Reading a minibinder interface on an antibiotic biosynthesis monooxygenase

The surface covered by this 93-residue minibinder belongs to an antibiotic biosynthesis monooxygenase from Actinomycetota. It consists of a helical face, where alanines and larger hydrophobic side chains lie between acidic residues, together with a neighboring loop and strand. Every structure here is modeled, and every effect on binding is a prediction rather than a measurement.

Target sequence: MATSLYARIHARPGHEQAVANLLATLAPAVQSEPGNLAFEPWRETDSAGTFFVYEVYADDEAFAAHLAAPHCEEFNTALAEHVTGGKSELTTLDALLETA

Starting binder: MERREKLKKLIKVLEEILEKLEKGEESVELSEEDREEIIEILEESLEKEKDDPGSYEYQMIKAIVNALRKSGGKVSMRLVRPIIKVLKKMLNQ

Backbone model:
Amino acid sequence: MATSLYARIHARPGHEQAVANLLATLAPAVQSEPGNLAFEPWRETDSAGTFFVYEVYADDEAFAAHLAAPHCEEFNTALAEHVTGGKSELTTLDALLETA
Amino acid sequence: MERREKLKKLIKVLEEILEKLEKGEESVELSEEDREEIIEILEESLEKEKDDPGSYEYQMIKAIVNALRKSGGKVSMRLVRPIIKVLKKMLNQ
């Protein structure tokens, strides 16, 4: 069963570009994970400090491996000083429409 | 068995499994007893952290528990490494 989620990230004032740069570095590393099916970072049009990332992993094992990966640890360590609350916030999703 | 000694035992078992996986085995047996002990410890941690479900740590532990409940008794490197990481953090707290 695929694991779908979104991440929400709120840059501190003046740190918006730093967060964007960190996400730009992270994205190709995540997209290279064998179990990653989607990693789609976005910035809100009317709030330059508000970031949203849509993510899909092949299964729970792939998701656990992703969260434990060195590139994610490096990202979260670097991210902490640039964001409100010190970290991203993850929300898992259930599909509304089942595939037969 | 005291919680710290149980953690040390489980970490040792998982590190031995990891050595086999690093030598090229695709998956290795994890006993039902050890699997259930790991799940119990991790679920206790989820309960303690339930007020912050969006955290990285909460989601990693939850993903591990979900994966362990679906496993048939064999574990791969992709799962063993996250488990070791979490258990070592608990041991050092």

The binder's third helix lays Tyr56, Gln59, Met60 and Ala63 across a patch that includes target Phe63, Ala64, Leu67 and Leu90, and its fourth helix runs alongside. Binder Lys70, Arg78 and Lys85 form salt bridges with target Asp60, Glu61 and Glu73, respectively. In a binder loop, Asp52 pairs with target Lys87, and Gly54 makes a backbone hydrogen bond with target Leu90. This design is the first running best, and each step makes its swaps on the running best of the moment.

The first step, p.Gln59Trp in helix 3, comes out far behind in the prediction. Glutamine rests against target Phe63 and Leu90. Tryptophan keeps Leu90 but trades Phe63 for Thr92, and binder Gly54 loses its backbone hydrogen bond. The bulky ring may push the loop off the target strand.

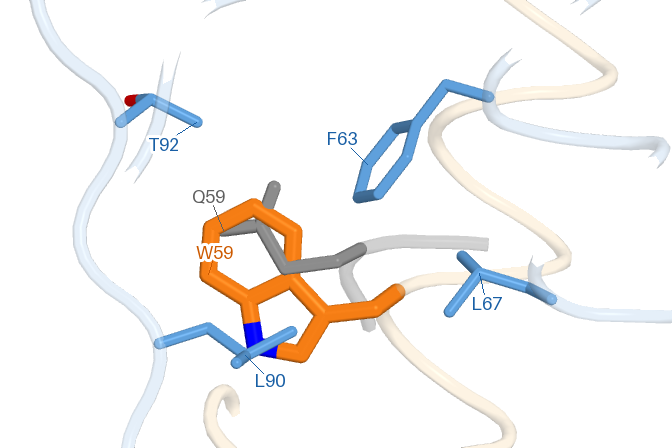
The swap p.Gln59Trp, old side chain in gray and new in orange, with target Phe63, Leu67, Leu90 and Thr92 in blue. These views use one predicted model apiece and draw its polar contacts as dashes; some don't hold up in repeat predictions, and the text doesn't count them.

With p.Ala67Gly + p.Leu79Met, in helices 3 and 4, the design falls behind in the prediction. Alanine sits against target Asp60 and Glu61, whereas glycine only grazes Asp60. Methionine keeps leucine's contact with target Glu61. Losing a methyl group and making the helix more flexible could explain the result, although neither swap is tested alone.

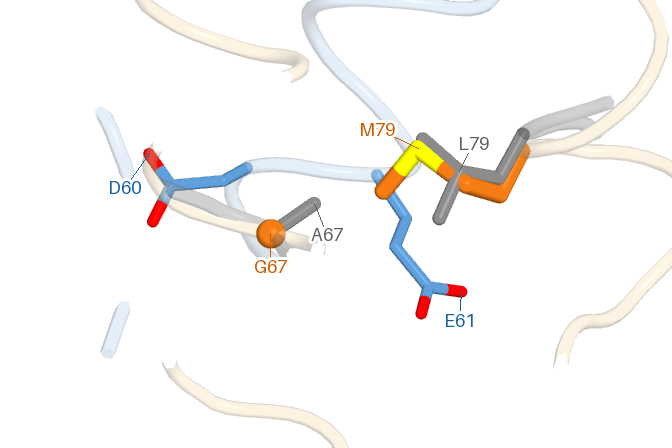
The swaps p.Ala67Gly + p.Leu79Met beside target Asp60 and Glu61.

The prediction puts p.Gln59Tyr far behind. Tyrosine retains glutamine's contacts with target Phe63 and Leu90 and adds Thr92, so the contacts do not explain the loss. Taken with the tryptophan result, it suggests that this site accommodates aromatic rings poorly.

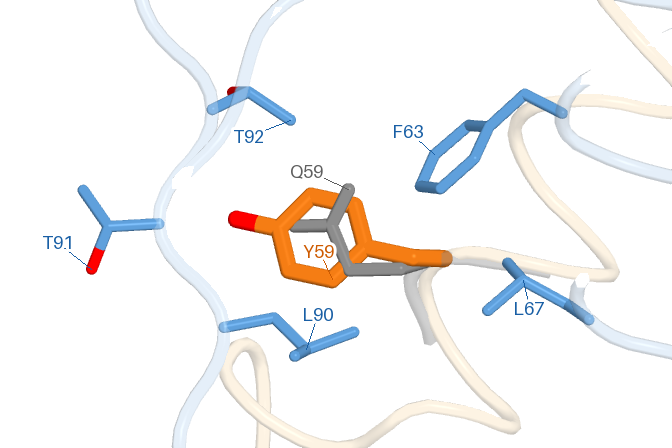
The swap p.Gln59Tyr with target Phe63, Leu67, Leu90, Thr91 and Thr92.

Next, p.Met60Gln + p.Asn66Asp, both in helix 3, comes out far behind in the prediction. Methionine covers target Leu67 and Ala68, but the polar glutamine reaches only Leu67. Aspartate puts a negative charge beside target Asp60, where asparagine was neutral, and binder Gln59 loses target Phe63. Poorer hydrophobic packing and charge repulsion may both contribute.

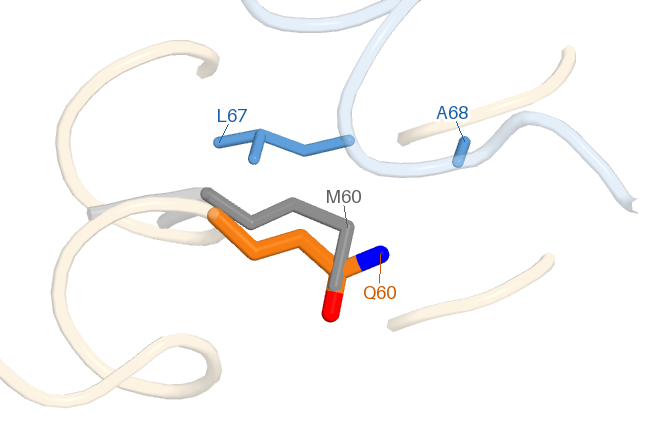
The swap p.Met60Gln beside target Leu67 and Ala68.

The pair p.Ala63Ile + p.Pro82Ser, in helices 3 and 4, also lands far behind in the prediction. Originally the alanine nestles against target Phe63 and Ala64, and the proline against target Ala64 and Ala68. The altered binder cannot be placed reliably, so there are no new contacts to read. Crowding by the branched isoleucine is one possible cause.

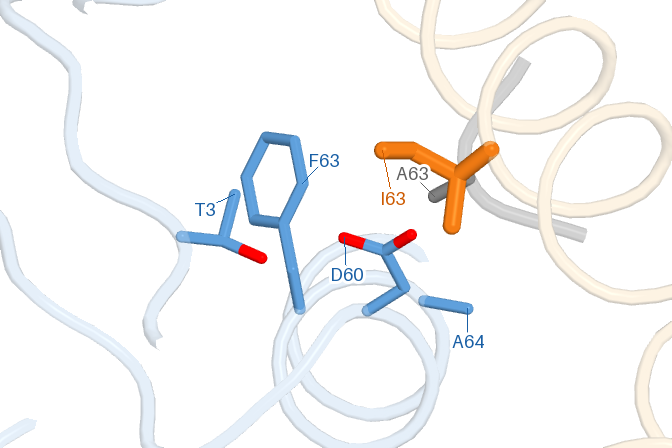
The swap p.Ala63Ile with target Asp60, Phe63 and Ala64.

For p.Lys62Arg in helix 3, the prediction is about level with the running best. Lysine only brushes target Thr92, while arginine forms a hydrogen bond to it. Such a bond may gain little when water can satisfy the same groups. The swap is not kept.

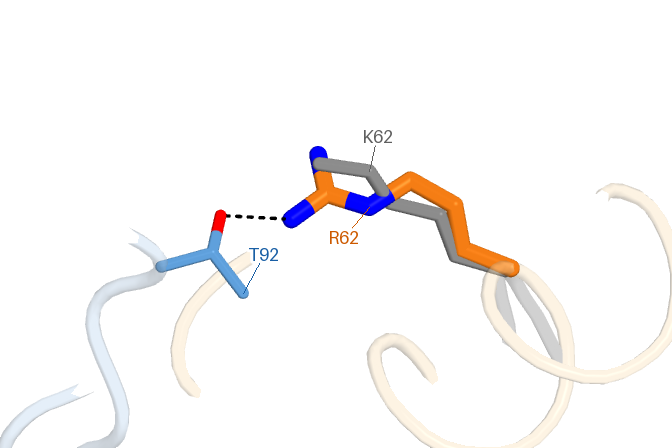
The swap p.Lys62Arg next to target Thr92.

In helix 4, p.Arg78Asp + p.Pro82Arg comes out far behind in the prediction. Binder Arg78 touches target Glu61 and Ala62 and pairs with the former's charge, whereas aspartate finds no lasting partner. The arginine replacing proline keeps target Ala64 but exchanges Ala68 for Ala65. Binder Met60 and Lys62 gain contacts, yet Lys85 loses its salt bridge to target Glu73. An acid facing an acidic surface and a bulky replacement for proline are both plausible costs.

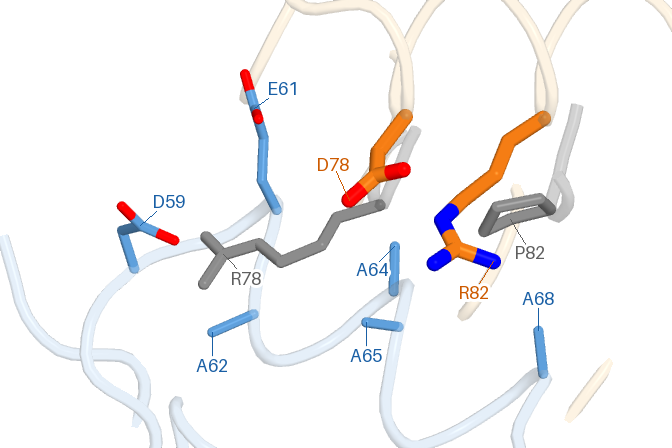
The swaps p.Arg78Asp + p.Pro82Arg with target Glu61, Ala62, Ala64, Ala65 and Ala68.

Combining p.Ala67Asn + p.Arg78Leu leaves the design far behind in the prediction. Asparagine only skims target Asp60 and Glu61, against which alanine sat closely. Leucine touches target Glu61 and Ala65 but cannot make arginine's salt bridge. The step does not separate these two changes.

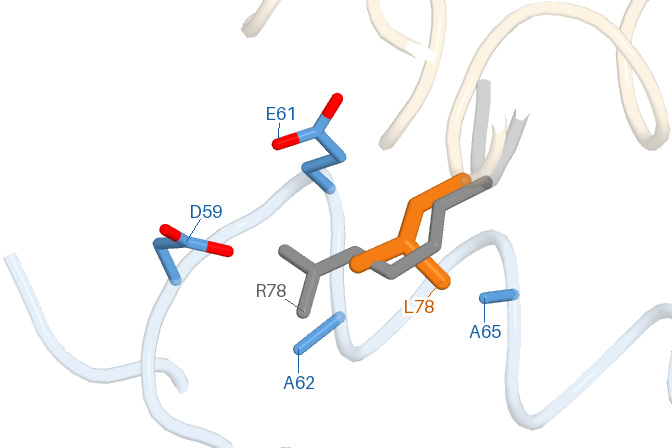
The swap p.Arg78Leu among target Asp59, Glu61, Ala62 and Ala65.

The step p.Ser55Ile + p.Ala63Gly comes out far behind in the prediction. Binder Ser55, in the loop before helix 3, has only a glancing contact with target Lys87, while the alanine lies on target Phe63 and Ala64. No dependable bound arrangement emerges after the swaps. Glycine may leave a gap and loosen the helix, though the isoleucine could also be responsible.

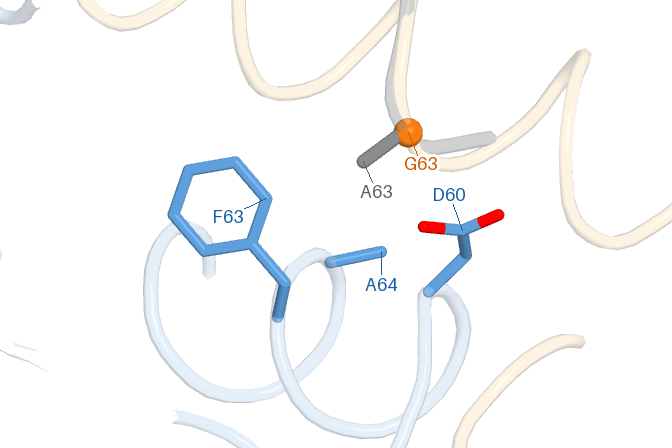
The swap p.Ala63Gly with target Asp60, Phe63 and Ala64.

With p.Gln59Met + p.Ser76Thr, the binder comes out behind in the prediction. Methionine keeps target Phe63 and Leu90 and extends to Thr91 and Thr92. Threonine, in the loop before helix 4, preserves serine's hydrogen bond to target Glu61. The contacts offer no clear explanation, and they show that touching more of the target need not improve a design.

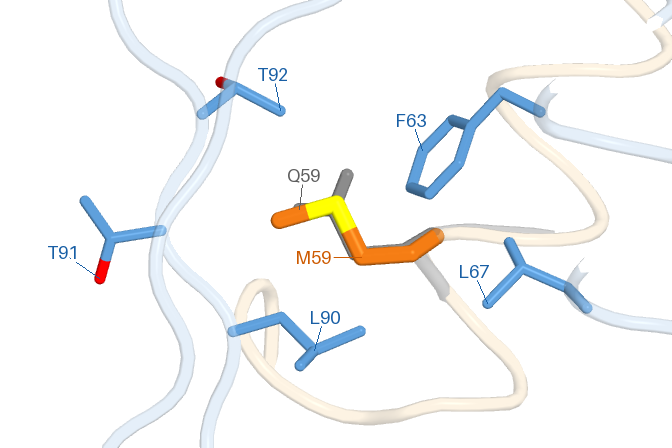
The swap p.Gln59Met with target Phe63, Leu67, Leu90, Thr91 and Thr92.

The prediction places p.Ile64Thr + p.Lys70Tyr, both in helix 3, far behind. Threonine, like isoleucine, hardly reaches target Ala64. Tyrosine gives up lysine's salt bridge to target Asp60 and makes no stable contact in return. The missing charge pair is a likely cost, and threonine may also weaken the binder's own packing.

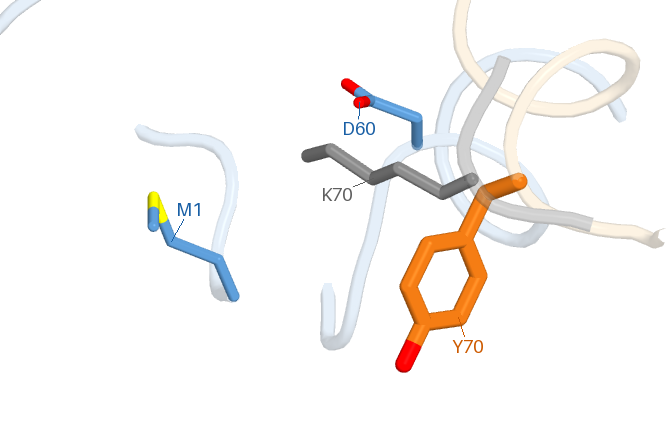
The swap p.Lys70Tyr with target Met1 and Asp60.

The pair p.Tyr56Trp + p.Met60Leu, both in helix 3, comes out ahead in the prediction. Tryptophan keeps tyrosine's contacts with target Leu67, Cys72 and Asn76, reaches Leu90, and forms a hydrogen bond to Ser88. Leucine covers target Leu67 and Ala68, as methionine did, and adds Ala64. Fuller coverage of this largely hydrophobic patch probably helps, though neither swap can be credited alone. Both are carried forward in the new running best.

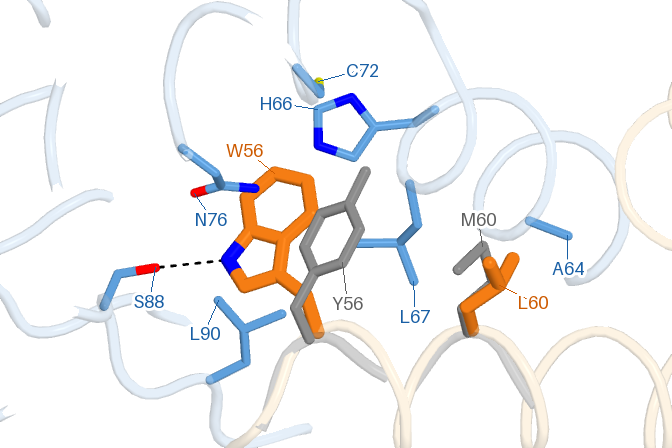
The swaps p.Tyr56Trp + p.Met60Leu with target Ala64, Leu67, Cys72, Asn76, Ser88 and Leu90.

On that background, p.Asn66Arg comes out roughly even in the prediction. Arginine keeps asparagine's contact with target Asp60 and adds a salt bridge to it, but binder Ala63 loses target Phe63. The gain and the loss may cancel, and the running best keeps its asparagine.

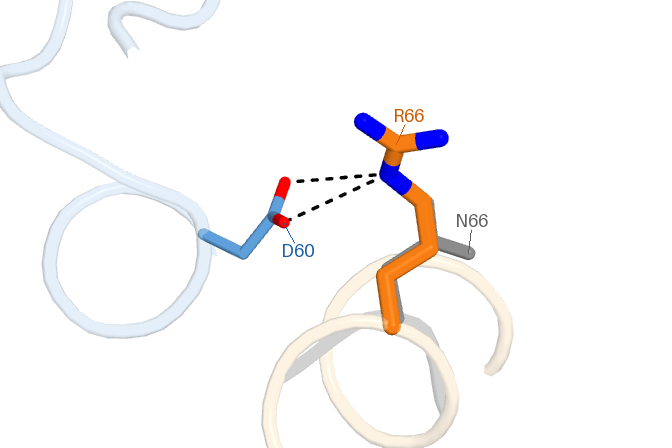
The swap p.Asn66Arg beside target Asp60.

Making p.Leu60Ile + p.Ile64Met sends the design far behind in the prediction. Isoleucine holds target Leu67 and Ala68 but loses leucine's contact with Ala64, which binder position 64 still only grazes. In helix 4, binder Pro82 leaves target Ala64, and binder Lys85 loses both its packing and its backbone hydrogen bond at target Ala68. Changes of shape in one helix may therefore be shifting its neighbor.

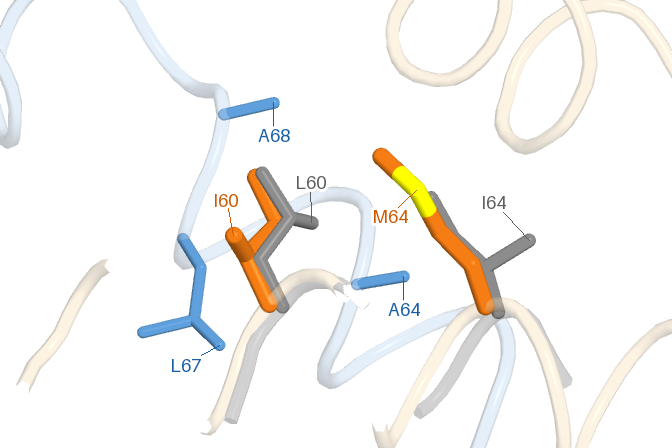
The swaps p.Leu60Ile + p.Ile64Met with target Ala64, Leu67 and Ala68.

By itself, p.Ile64Phe comes out far behind in the prediction. Phenylalanine presses on target Ala64, which isoleucine scarcely reached, but binder Leu60 loses that residue and binder Gln59 loses target Phe63. Binder Trp56 moves its hydrogen bond from target Ser88 to the backbone of target Leu67, and binder Arg78 picks up target Ala65. The ring appears to make its contact by disturbing the fit around it.

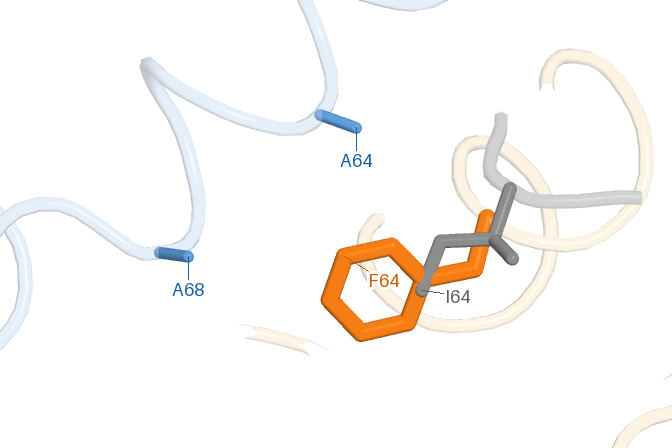
The swap p.Ile64Phe near target Ala64 and Ala68.

The combination p.Gln59Asp + p.Ala63Met falls far behind in the prediction. Both original residues lean on target Phe63, and after the swaps the binder's placement is too uncertain to interpret. A charge near hydrophobic residues and a long side chain in a small space could each be disruptive.

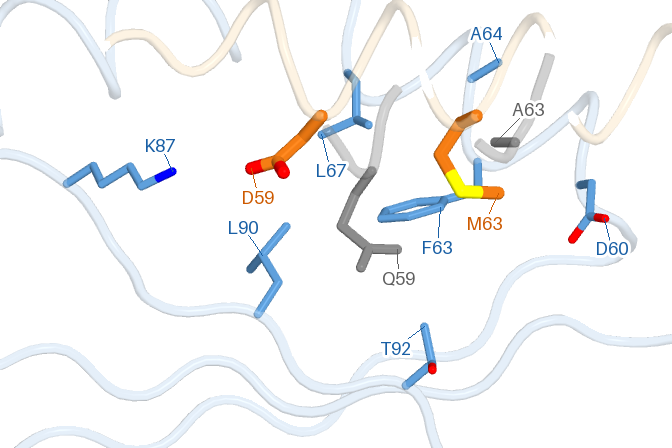
The swaps p.Gln59Asp + p.Ala63Met with target Phe63, Ala64, Leu67 and Leu90.

The single swap p.Arg78Thr in helix 4 comes out ahead in the prediction and joins the running best. Before the swap, arginine forms salt bridges with target Asp59 and Glu61 and touches Ala62. Threonine simply rests against target Glu61, and binder Trp56 also loses target Leu67, Cys72 and Ser88. These contacts do not explain the gain. A short, neutral, polar side chain may suit the site, but the earlier aspartate and leucine came with other swaps and give no clean comparison.

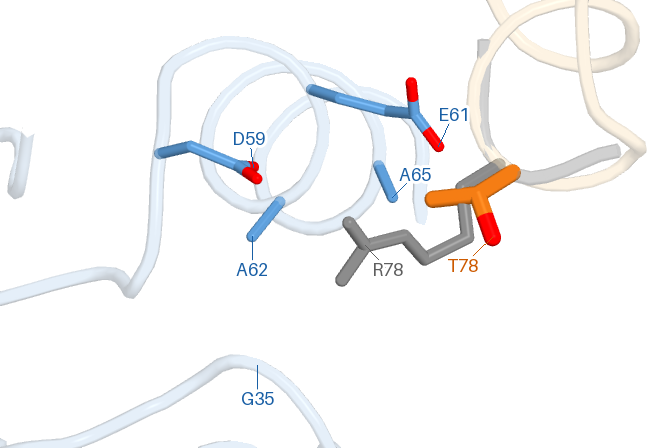
The swap p.Arg78Thr among target Asp59, Glu61, Ala62 and Ala65.

With p.Glu57Phe + p.Lys85Glu, in helices 3 and 4, the design comes out behind in the prediction. Phenylalanine forfeits the salt bridge from binder Glu57 to target Lys87 and finds no steady partner. The new glutamate touches target Ala68 without lysine's hydrogen bond to its backbone, and faces target Glu73 with a like charge in place of a salt bridge. Binder Trp56 regains target Leu67, Cys72 and Ser88, apparently too little to offset the poorer charge matching.

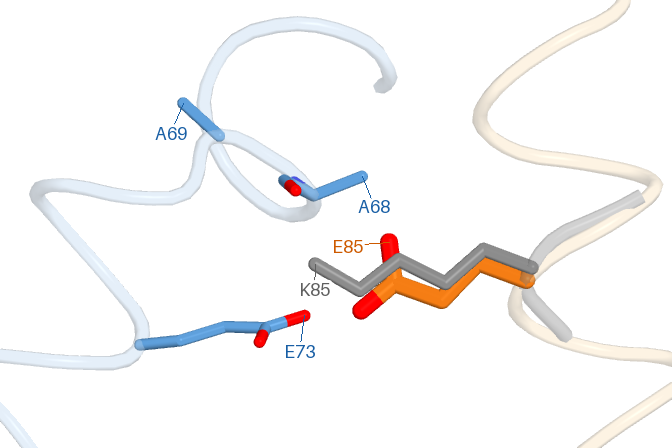
The swap p.Lys85Glu with target Ala68, Ala69 and Glu73.

The prediction leaves p.Gln59Ile + p.Leu79Phe far behind. Isoleucine adds target Leu67 to glutamine's partners, and phenylalanine touches target Glu61 as leucine did. Binder Trp56 gains hydrophobic contacts, but binder Glu57 loses its salt bridge to target Lys87, binder Leu60 leaves target Ala68, and binder Ser76 loses its hydrogen bond to target Glu61. The added hydrophobic bulk may unseat interactions elsewhere.

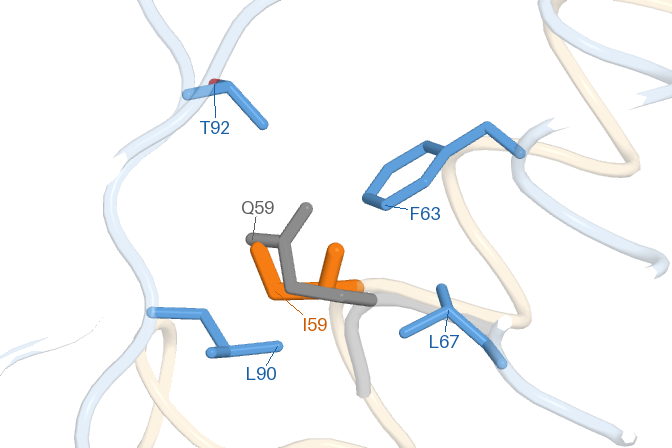
The swap p.Gln59Ile with target Phe63, Leu67, Leu90 and Thr92.

The best design overall carries p.Tyr56Trp + p.Met60Leu + p.Arg78Thr. It comes out ahead of the starting binder in the prediction, and its interface is modeled with confidence.

Final binder: MERREKLKKLIKVLEEILEKLEKGEESVELSEEDREEIIEILEESLEKEKDDPGSWEYQLIKAIVNALRKSGGKVSMTLVRPIIKVLKKMLNQ

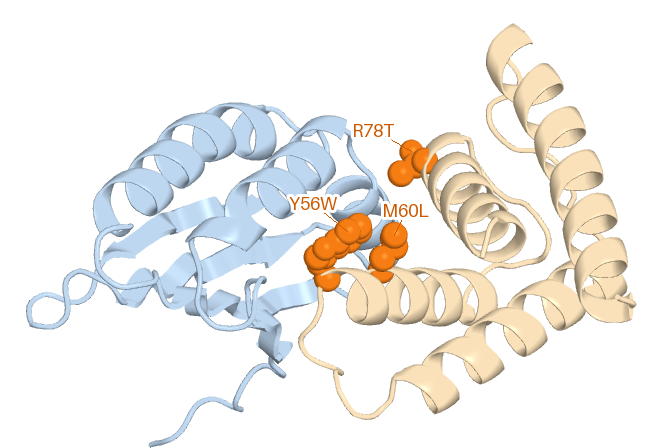
The whole final complex, with the target in pale blue, the binder in pale orange and the side chains that differ from the start as orange spheres.

Against this target, the predictions favor a close fit of binder helix 3 over target Phe63, Ala64, Leu67 and Ala68. They prefer tryptophan at binder position 56 together with leucine at 60, although in the final model the tryptophan retains only target Asn76. Glutamine remains the choice at binder position 59, against target Phe63 and Leu90: tryptophan and tyrosine each fall far behind, and no pair that replaces it keeps up. Small alanines are favored at binder positions 63 and 67, on the evidence of paired swaps only, and every design that changes position 63 loses a reliable placement. Binder Ile64 is also best left alone, even though it hardly meets the target.

Around that center, the favored design matches charges. Binder Lys70 and Lys85 face target Asp60 and Glu73, while binder Asp52 and Glu57 face target Lys87. It keeps the backbone hydrogen bond from binder Gly54 to target Leu90, compact Pro82 against the target's alanines, and binder Ser76, Thr78 and Leu79 around target Glu61. Not every possible salt bridge is rewarded, since arginine adds nothing clear at binder position 66 and threonine surpasses it at 78. The predictions argue against placing acids beside the target's acids, removing the flanking lysines, and enlarging central side chains for a new contact at the expense of the surrounding fit.